Designing a nanobody against Arabidopsis TCHQD

Let us begin with an arginine. It sits on a helix of our target, the glutathione S-transferase TCHQD from Arabidopsis thaliana, where two loops of a 123-residue nanobody gather around it. All the structures we discuss are computed, and every statement about binding is a prediction from them, not a measurement.

Here is the target: MQLYHHPYSIDSQRVRLALEEKGIDYTSYHVNPITGKHMDPSFFRMNPNAKLPVFRNGSHIILDTIEIIEYLERIAEVSSGIEDATFNREVVEWMRKIREWESKLFTLAHIPDNRRLYVSKFLRMVVIARMAESPDLASAYHRKLREAYDTEDKLKDPGALRRSKDHLLRLLDEVETKLEGTTYLAGNEFSMADVMLIPVLARLSLLDLEEEYISSRKNLAEYWALVRRRPSYKKVIGRYFNGWRKYATLVKTWMFVRVRSLLRKY

And here is the starting nanobody: QVQLQESGGGLVQPGGSLRLSCAASGFTFSDYAMSWVRQAPGEGREWVSSISSSGGSTYYADSVKGRFTIARDNVKNTLYLLMDSLKSDDTAVYYCARDYRYSGWYKPYFDSWGQGTQVTVSS

Structure prediction before any mutation:
Amino acid sequence: MQLYHHPYSIDSQRVRLALEEKGIDYTSYHVNPITGKHMDPSFFRMNPNAKLPVFRNGSHIILDTIEIIEYLERIAEVSSGIEDATFNREVVEWMRKIREWESKLFTLAHIPDNRRLYVSKFLRMVVIARMAESPDLASAYHRKLREAYDTEDKLKDPGALRRSKDHLLRLLDEVETKLEGTTYLAGNEFSMADVMLIPVLARLSLLDLEEEYISSRKNLAEYWALVRRRPSYKKVIGRYFNGWRKYATLVKTWMFVRVRSLLRKY
Amino acid sequence: QVQLQESGGGLVQPGGSLRLSCAASGFTFSDYAMSWVRQAPGEGREWVSSISSSGGSTYYADSVKGRFTIARDNVKNTLYLLMDSLKSDDTAVYYCARDYRYSGWYKPYFDSWGQGTQVTVSS
Repeated sequence: MQLYHHPYSIDSQRVRLALEEKGIDYTSYHVNPITGKHMDPSFFRMNPNAKLPVFRNGSHIILDTIEIIEYLERIAEVSSGIEDATFNREVVEWMRKIREWESKLFTLAHIPDNRRLYVSKFLRMVVIARMAESPDLASAYHRKLREAYDTEDKLKDPGALRRSKDHLLRLLDEVETKLEGTTYLAGNEFSMADVMLIPVLARLSLLDLEEEYISSRKNLAEYWALVRRRPSYKKVIGRYFNGWRKYATLVKTWMFVRVRSLLRKY
Repeated sequence: QVQLQESGGGLVQPGGSLRLSCAASGFTFSDYAMSWVRQAPGEGREWVSSISSSGGSTYYADSVKGRFTIARDNVKNTLYLLMDSLKSDDTAVYYCARDYRYSGWYKPYFDSWGQGTQVTVSS
């Protein structure tokens, strides 16, 4: 089993948490979206949405995060002999609800203006070049180009940013209320609902927003402290939030962008 | 209100082809796996084919594998079944069904159904 992912991608973290919690072995391939490697024609043929993660088991390729999680649940069920243990209507309902929050716009709104505009312009140039090189993929690349422009327009729209924040606040309030009665999101046992939520909380931590969004909610704060002690969290997320790895990733990405800008004259 | 509306059924000769459509509304279509289920006269419902929420994975009953193709358009919120090389055994009412899960390949959990469209294959 193979996973193409990035350690800071929310959906990549969701799939990796599921793999680790289920004890499923996999081969990890890192793909940095900022460098535009996810737009390379060979990767794009496998993944026409140019989104991470990409899960592969032999000839079977799964691109949707929740479809991957359901596949992993089936594999774990077969291996352990546990029947129907994975179906829980409440778990599926939480996964849908948590996925509806759009993290990309929220994250980009917390990056300094000069950096997010520069990266967006670079990605548009990469997409245009790839369209010219691979005409058979042109409609898919055009869709990605349109998505980039749409995101840039939303970043200029205060209403879109406010709606994203309000959506997150409503989601966290629902979680806070649920956690009054249960240890985990869908009951007293860890489930795939928690796998969907934990990377959202980790993103807020990465953006230095814990105090505003997490610590202000007593039950959520206790939950956040609890889930960070899990071995799966430490391996998938905690390892990459330490200063050395975080710093190294930022420096490598910055140097890549800077060198390409100088060499390609903008 | 979840609504599933099948169309495209009819009378066809053996070896012929039909394309069934199912228009979906009242829910986020791309969040659900979808299936075709058929019921021949006097028989129980038989699963025919399923497609994952994204459309990336498709599954077929052995009786239709190689002859039928399931597809979906998540922009138009429409499910399709292309039926080729039709046999008299394919005569049934065909139902569009919503699976509560995303993947659609493991013990489907159907929570909503269409009214069905009649397919008749007769010589």

We number sequentially along each chain, without an antibody numbering scheme. Our arginine is target Arg96, met by the binder's Asp31 and Tyr32 from CDR1, and Tyr100 and Tyr102 from CDR3. In CDR2, Ser52, Ser53 and Ser54 hydrogen-bond to target Glu67, while CDR3 also covers target Glu70, Arg74 and Arg89. Each mutant is made from, and compared with, the best design so far, which we call the baseline.

1. We first try tyrosine in place of Asp31 and serine in place of Tyr106. The predicted verdict is greatly reduced binding. In the baseline, Asp31 rests against target Arg96, while Tyr106 lies against target Arg74 and hydrogen-bonds to Glu77. The mutant cannot be placed reliably on the target, so we have no new contacts to trust. Losing the ring at 106 is a plausible cause, but we cannot separate the two substitutions. We keep the starting design.

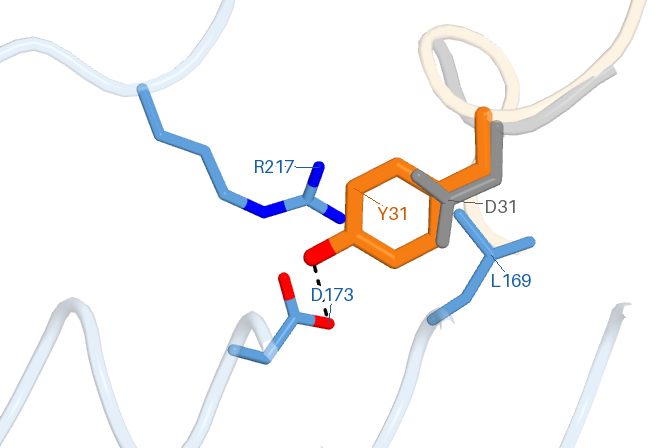
Tyrosine (orange) in place of Asp31 (gray), with the old binder laid onto the new pose near target Leu169, Asp173 and Arg217 (blue). In every panel, a dashed line is a polar contact in that particular model; the description keeps to bonds found in a majority of the models.

2. This mutant has glutamine in place of both Ser30 and Ser57, lysine in place of Ser52, asparagine in place of Ser53, and isoleucine in place of Tyr109. Versus the baseline, it is predicted to be much the weaker binder, and its position on the target is uncertain. Ser30 and Ser57 have no stable contacts to lose, but Ser52 and Ser53 bond to target Glu67, and Tyr109 leans on target Phe87 and Arg89. Lysine might seem a natural partner for glutamate, yet larger side chains may not fit where the serines do. We keep none of these substitutions.

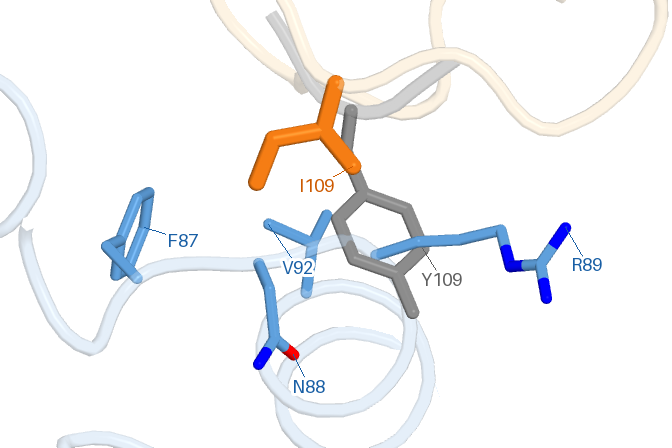
Isoleucine in place of Tyr109, with the old binder laid onto the new pose near target Phe87, Asn88, Arg89 and Val92.

3. Now we put lysine in place of Tyr102 and histidine in place of Tyr106, both in CDR3. Relative to the baseline, the pair sharply lowers predicted affinity. Tyr102 fits against target Ile66, Glu70 and Arg96, hydrogen-bonding to the latter two, and Tyr106 covers target Arg74 and Glu77. No dependable pose emerges for the mutant. Perhaps these surfaces need broad rings, and a lysine may also be unwelcome beside an arginine. The baseline stands.

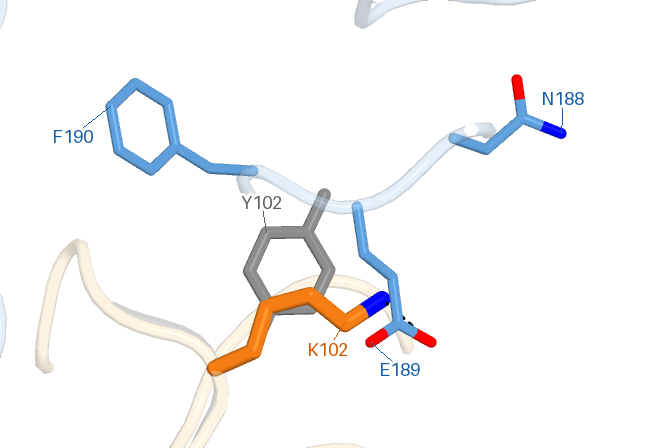
Lysine in place of Tyr102, with the old binder laid onto the new pose near target Asn188, Glu189 and Phe190.

4. Next come serine in place of Asp31 and tryptophan in place of Tyr100. Together they appear inconsequential for predicted binding. Ser31 removes a negative charge near target Glu100 and adds a backbone hydrogen bond to target Arg96. Trp100 retains the tyrosine's contacts with target Arg89, Val92 and Arg96, but exchanges Phe87 for Asn88 and gives up a hydrogen bond to Glu93. Gains and losses may cancel, and we stay with the starting design.

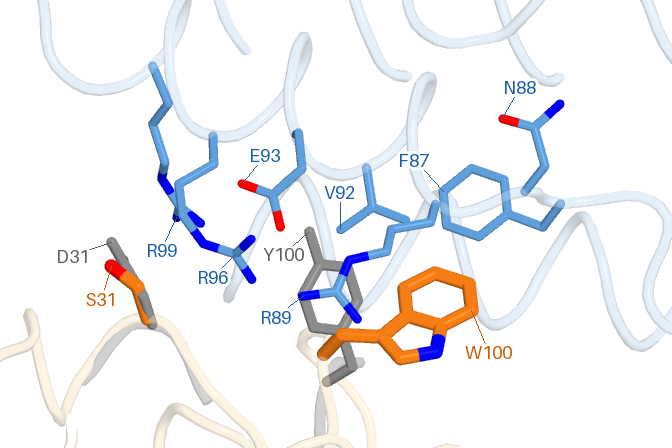
Tryptophan in place of Tyr100 and serine in place of Asp31, with target residues including Phe87, Asn88, Glu93 and Arg96.

5. We again put serine in place of Asp31 and tryptophan in place of Tyr100, adding asparagine in place of Ser35, tyrosine in place of Trp105, and tryptophan in place of Tyr106. This set is predicted to make the nanobody bind far better. Ser31 and Trp100 behave as before, and Asn35 makes no lasting contact. Tyr105 loses target Tyr71 but hydrogen-bonds to Arg74, and Trp106 lies against target Glu70 and Arg74. Target Glu77, formerly bonded to Tyr106, now forms a salt bridge with binder Lys107. Since the first two substitutions were neutral as a pair, the gain probably involves the others, plausibly the rings rearranged around target Arg74. All five enter the baseline.

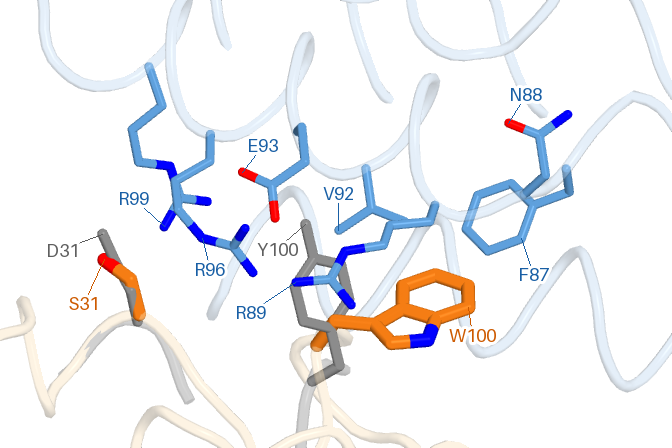
Tryptophan in place of Tyr100 and serine in place of Asp31, with target residues including Arg89, Val92, Arg96 and Arg99.

6. Consider glutamine in place of Ser57 in CDR2 and asparagine in place of Gly104 in CDR3. The computed verdict is essentially unchanged binding. Unlike the serine, Gln57 hydrogen-bonds to target His60 and the backbone of Ile61, while Asn104 loses the glycine's faint contact with target Glu70. New hydrogen bonds need not pay, perhaps because polar groups must give up water to form them. We keep neither substitution.

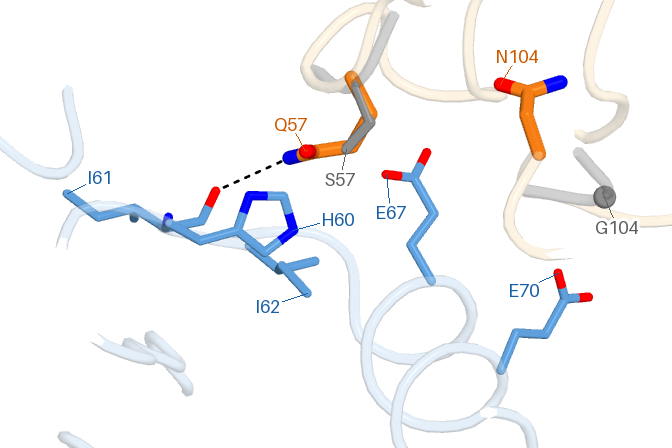
Glutamine in place of Ser57 and asparagine in place of Gly104, with target His60, Ile61, Ile62, Glu67 and Glu70.

7. Here we have threonine in place of Ser50 in CDR2 and serine in place of Gly104. Versus the baseline, the prediction is that this is probably the weaker binder. Neither new side chain holds a contact with the target. Nearby, binder Ser52 loses its packing against target Glu67, and binder Arg101 its packing against target Glu70, but Tyr105 gains some. The contacts offer no clear explanation, and the baseline stays.

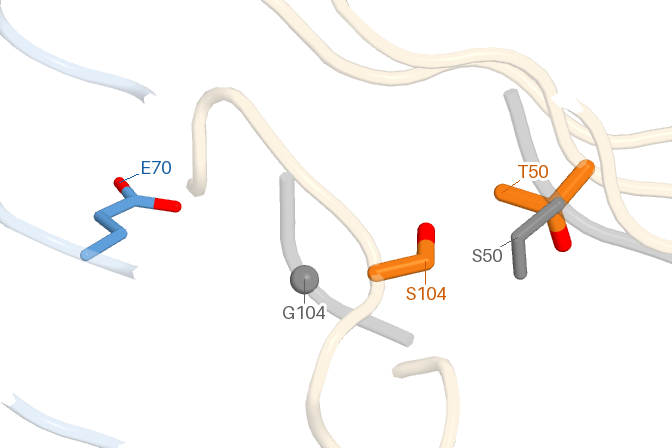
Serine in place of Gly104 and threonine in place of Ser50, with target Glu70.

8. Now take histidine in place of Asn35, threonine in place of Ser57, and glutamate in place of Tyr109. Against the baseline, these raise predicted affinity. Positions 35 and 57 have no stable target contact before or after. In CDR3, Tyr109 is by now hydrogen-bonded to target Glu83, whereas Glu109 forms a salt bridge with target Arg89. That charge pairing is a reasonable explanation, although no mutant isolates it. We carry all three forward.

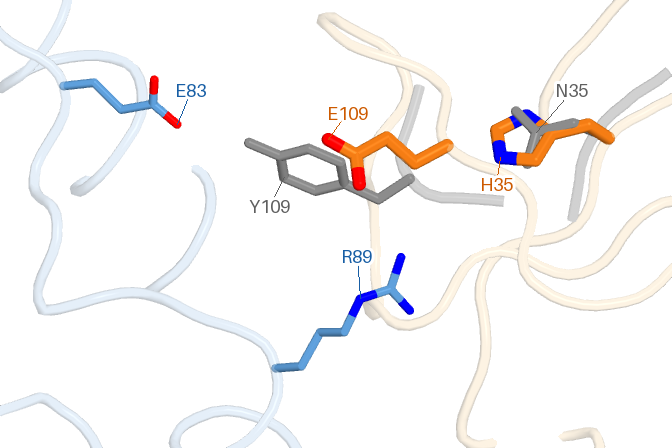
Glutamate in place of Tyr109 and histidine in place of Asn35, with target Glu83 and Arg89.

9. We put lysine in place of Thr28 in CDR1, and serine in place of both Thr57 and Gly104. The combination appears slightly beneficial to modelled binding. Lys28, like the threonine, only grazes target Glu100, though their opposite charges may attract. Ser57 brushes target His60. Ser104 makes no stable contact, but its neighbour Tyr105 settles against target Glu70 and Tyr71. That also happens in mutant 7, so it cannot by itself explain the gain. This mutant becomes the baseline.

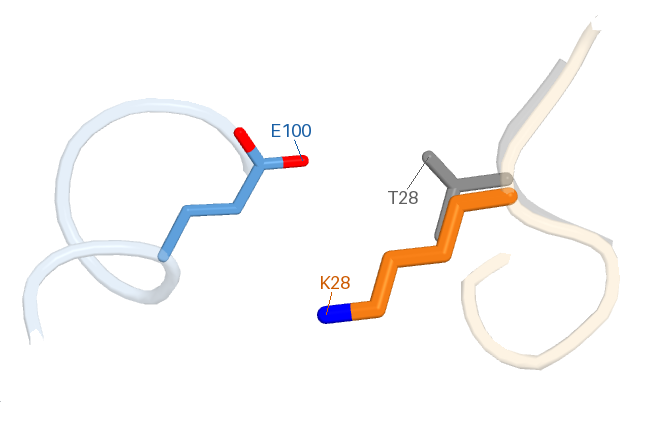
Lysine in place of Thr28, with target Glu100.

10. Next are glutamate in place of Tyr32 and histidine in place of Tyr102. They are predicted to make the nanobody bind far worse. Glu32 replaces packing against target Arg96 with salt bridges to Arg96 and Arg99. His102 adds hydrogen bonds to target Glu70, Arg96 and Arg99, but loses Val92. Meanwhile, binder Ser31 lets go of target Arg96, and binder Ser52 loses its bond to target Glu67. The added polar contacts apparently cannot replace the fit the tyrosines provide. We retain both tyrosines.

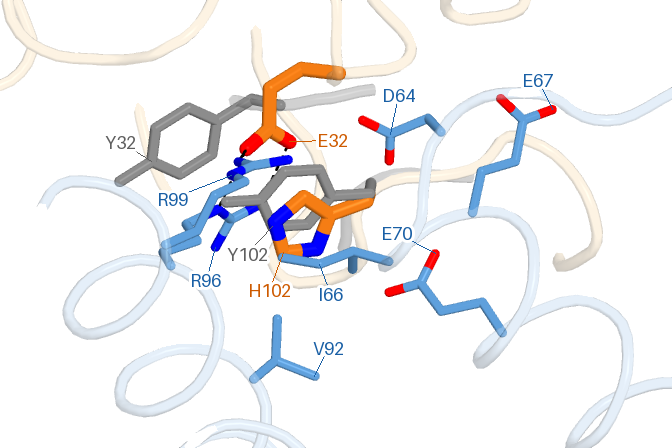
Histidine in place of Tyr102 and glutamate in place of Tyr32, with target residues including Glu70, Val92, Arg96 and Arg99.

11. This mutant carries asparagine in place of both His35 and Ser104, and glutamine in place of Ser57. The predicted verdict is much the same binding. Gln57 again reaches target His60 and the backbone of Ile61, while positions 35 and 104 remain without steady partners. Extending toward this target strand seems to buy little, and we keep the baseline.

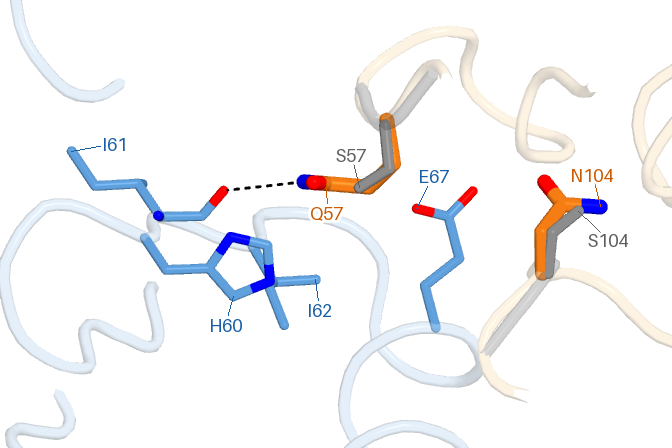
Glutamine in place of Ser57 and asparagine in place of Ser104, with target His60, Ile61, Ile62 and Glu67.

12. We try threonine in place of Lys28, asparagine in place of His35, and aspartate in place of Glu109. Versus the baseline, this is expected to be about an equally good binder. Thr28 hydrogen-bonds to target Glu100, and position 35 still has no partner. Glu109 only skims target Arg89 in this baseline, so the shorter aspartate may sacrifice little by losing that contact. Nothing is carried forward.

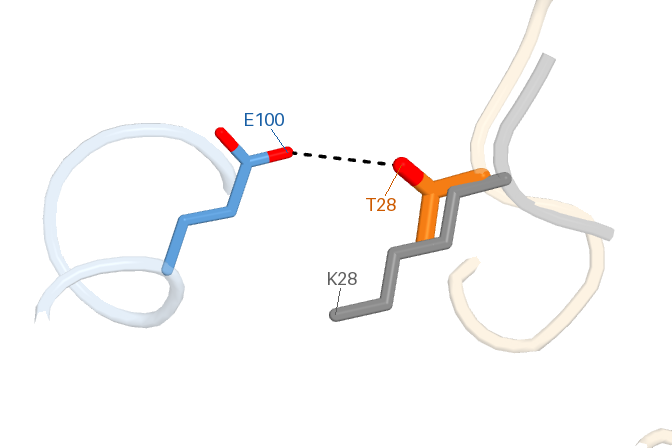
Threonine in place of Lys28, with target Glu100.

13. Now we combine threonine in place of Lys28 with asparagine in place of both His35 and Ser104. This keeps predicted affinity near baseline. Here Thr28 merely brushes target Glu100, as the lysine does, and neither asparagine engages the target. Binder Tyr32 gains a hydrogen bond to target Arg96 without evident benefit. These three positions seem tolerant, and the baseline holds.

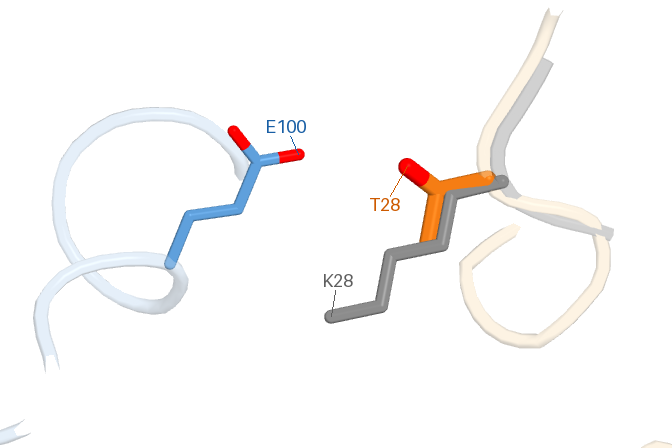
Threonine in place of Lys28 in this mutant, shown with target Glu100.

14. Take arginine in place of Ser54 in CDR2 and histidine in place of Arg101 in CDR3. The pair appears strongly detrimental to predicted binding. Arg54 lies against target Asp64 and Glu67 and keeps the backbone bond to Glu67, but the serine's side-chain bond is gone. His101 rests on target Glu70, which Arg101 only grazes. Binder Ser52 and Ser103 also lose hydrogen bonds to target Glu67 and Glu70, respectively. Disrupting these serine contacts may outweigh any charge attraction, and we keep neither substitution.

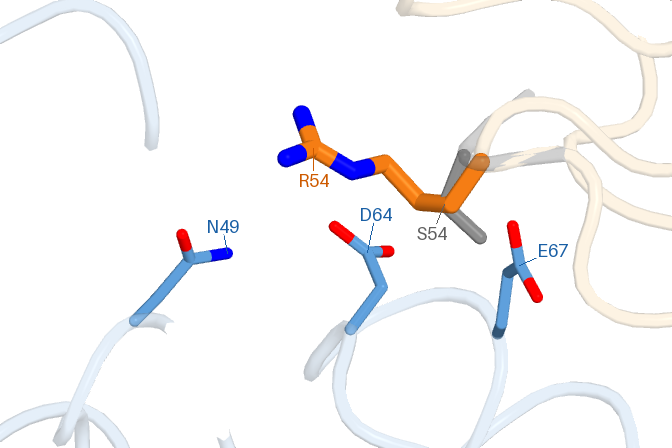
Arginine in place of Ser54, with target Asn49, Asp64 and Glu67.

The best design overall is mutant 9, which has a confidently modelled interface and is predicted to bind far better than the start. It differs from the start by Lys28, Ser31, His35, Trp100, Ser104, Tyr105, Trp106 and Glu109.

Here is its sequence: QVQLQESGGGLVQPGGSLRLSCAASGFKFSSYAMHWVRQAPGEGREWVSSISSSGGSTYYADSVKGRFTIARDNVKNTLYLLMDSLKSDDTAVYYCARDWRYSSYWKPEFDSWGQGTQVTVSS

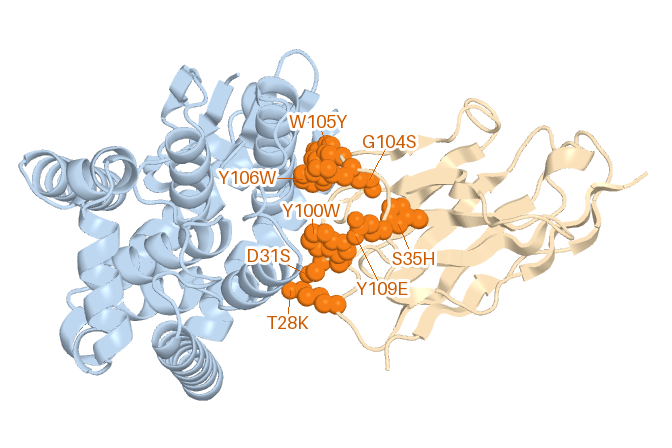
The whole final complex, with the target pale blue, the binder pale orange, and side chains that differ from the start as orange spheres.

So what does this target want? The predictions favor aromatic rings against its charged helices, whose long side chains offer packing surface as well as charge. Binder Tyr32, Trp100 and Tyr102 gather around target Val92 and Arg96, joined by a small Ser31, while binder Tyr105 and Trp106 cover target Glu70 and Arg74. They also favor small hydroxyl side chains facing the glutamates: binder serines 52 to 54 at target Glu67, and Ser103 at target Glu70. An acidic residue at binder position 109 may help, and positions 28, 35, 57 and 104 allow some variety.

Because every substitution comes in a group, the cautions are inferences too. The predictions argue against trading the rings at binder positions 32, 102 and 106 for smaller or charged side chains, and against crowding the CDR2 serines at 52 to 54 with larger ones, even when the new charge looks like a match for the target.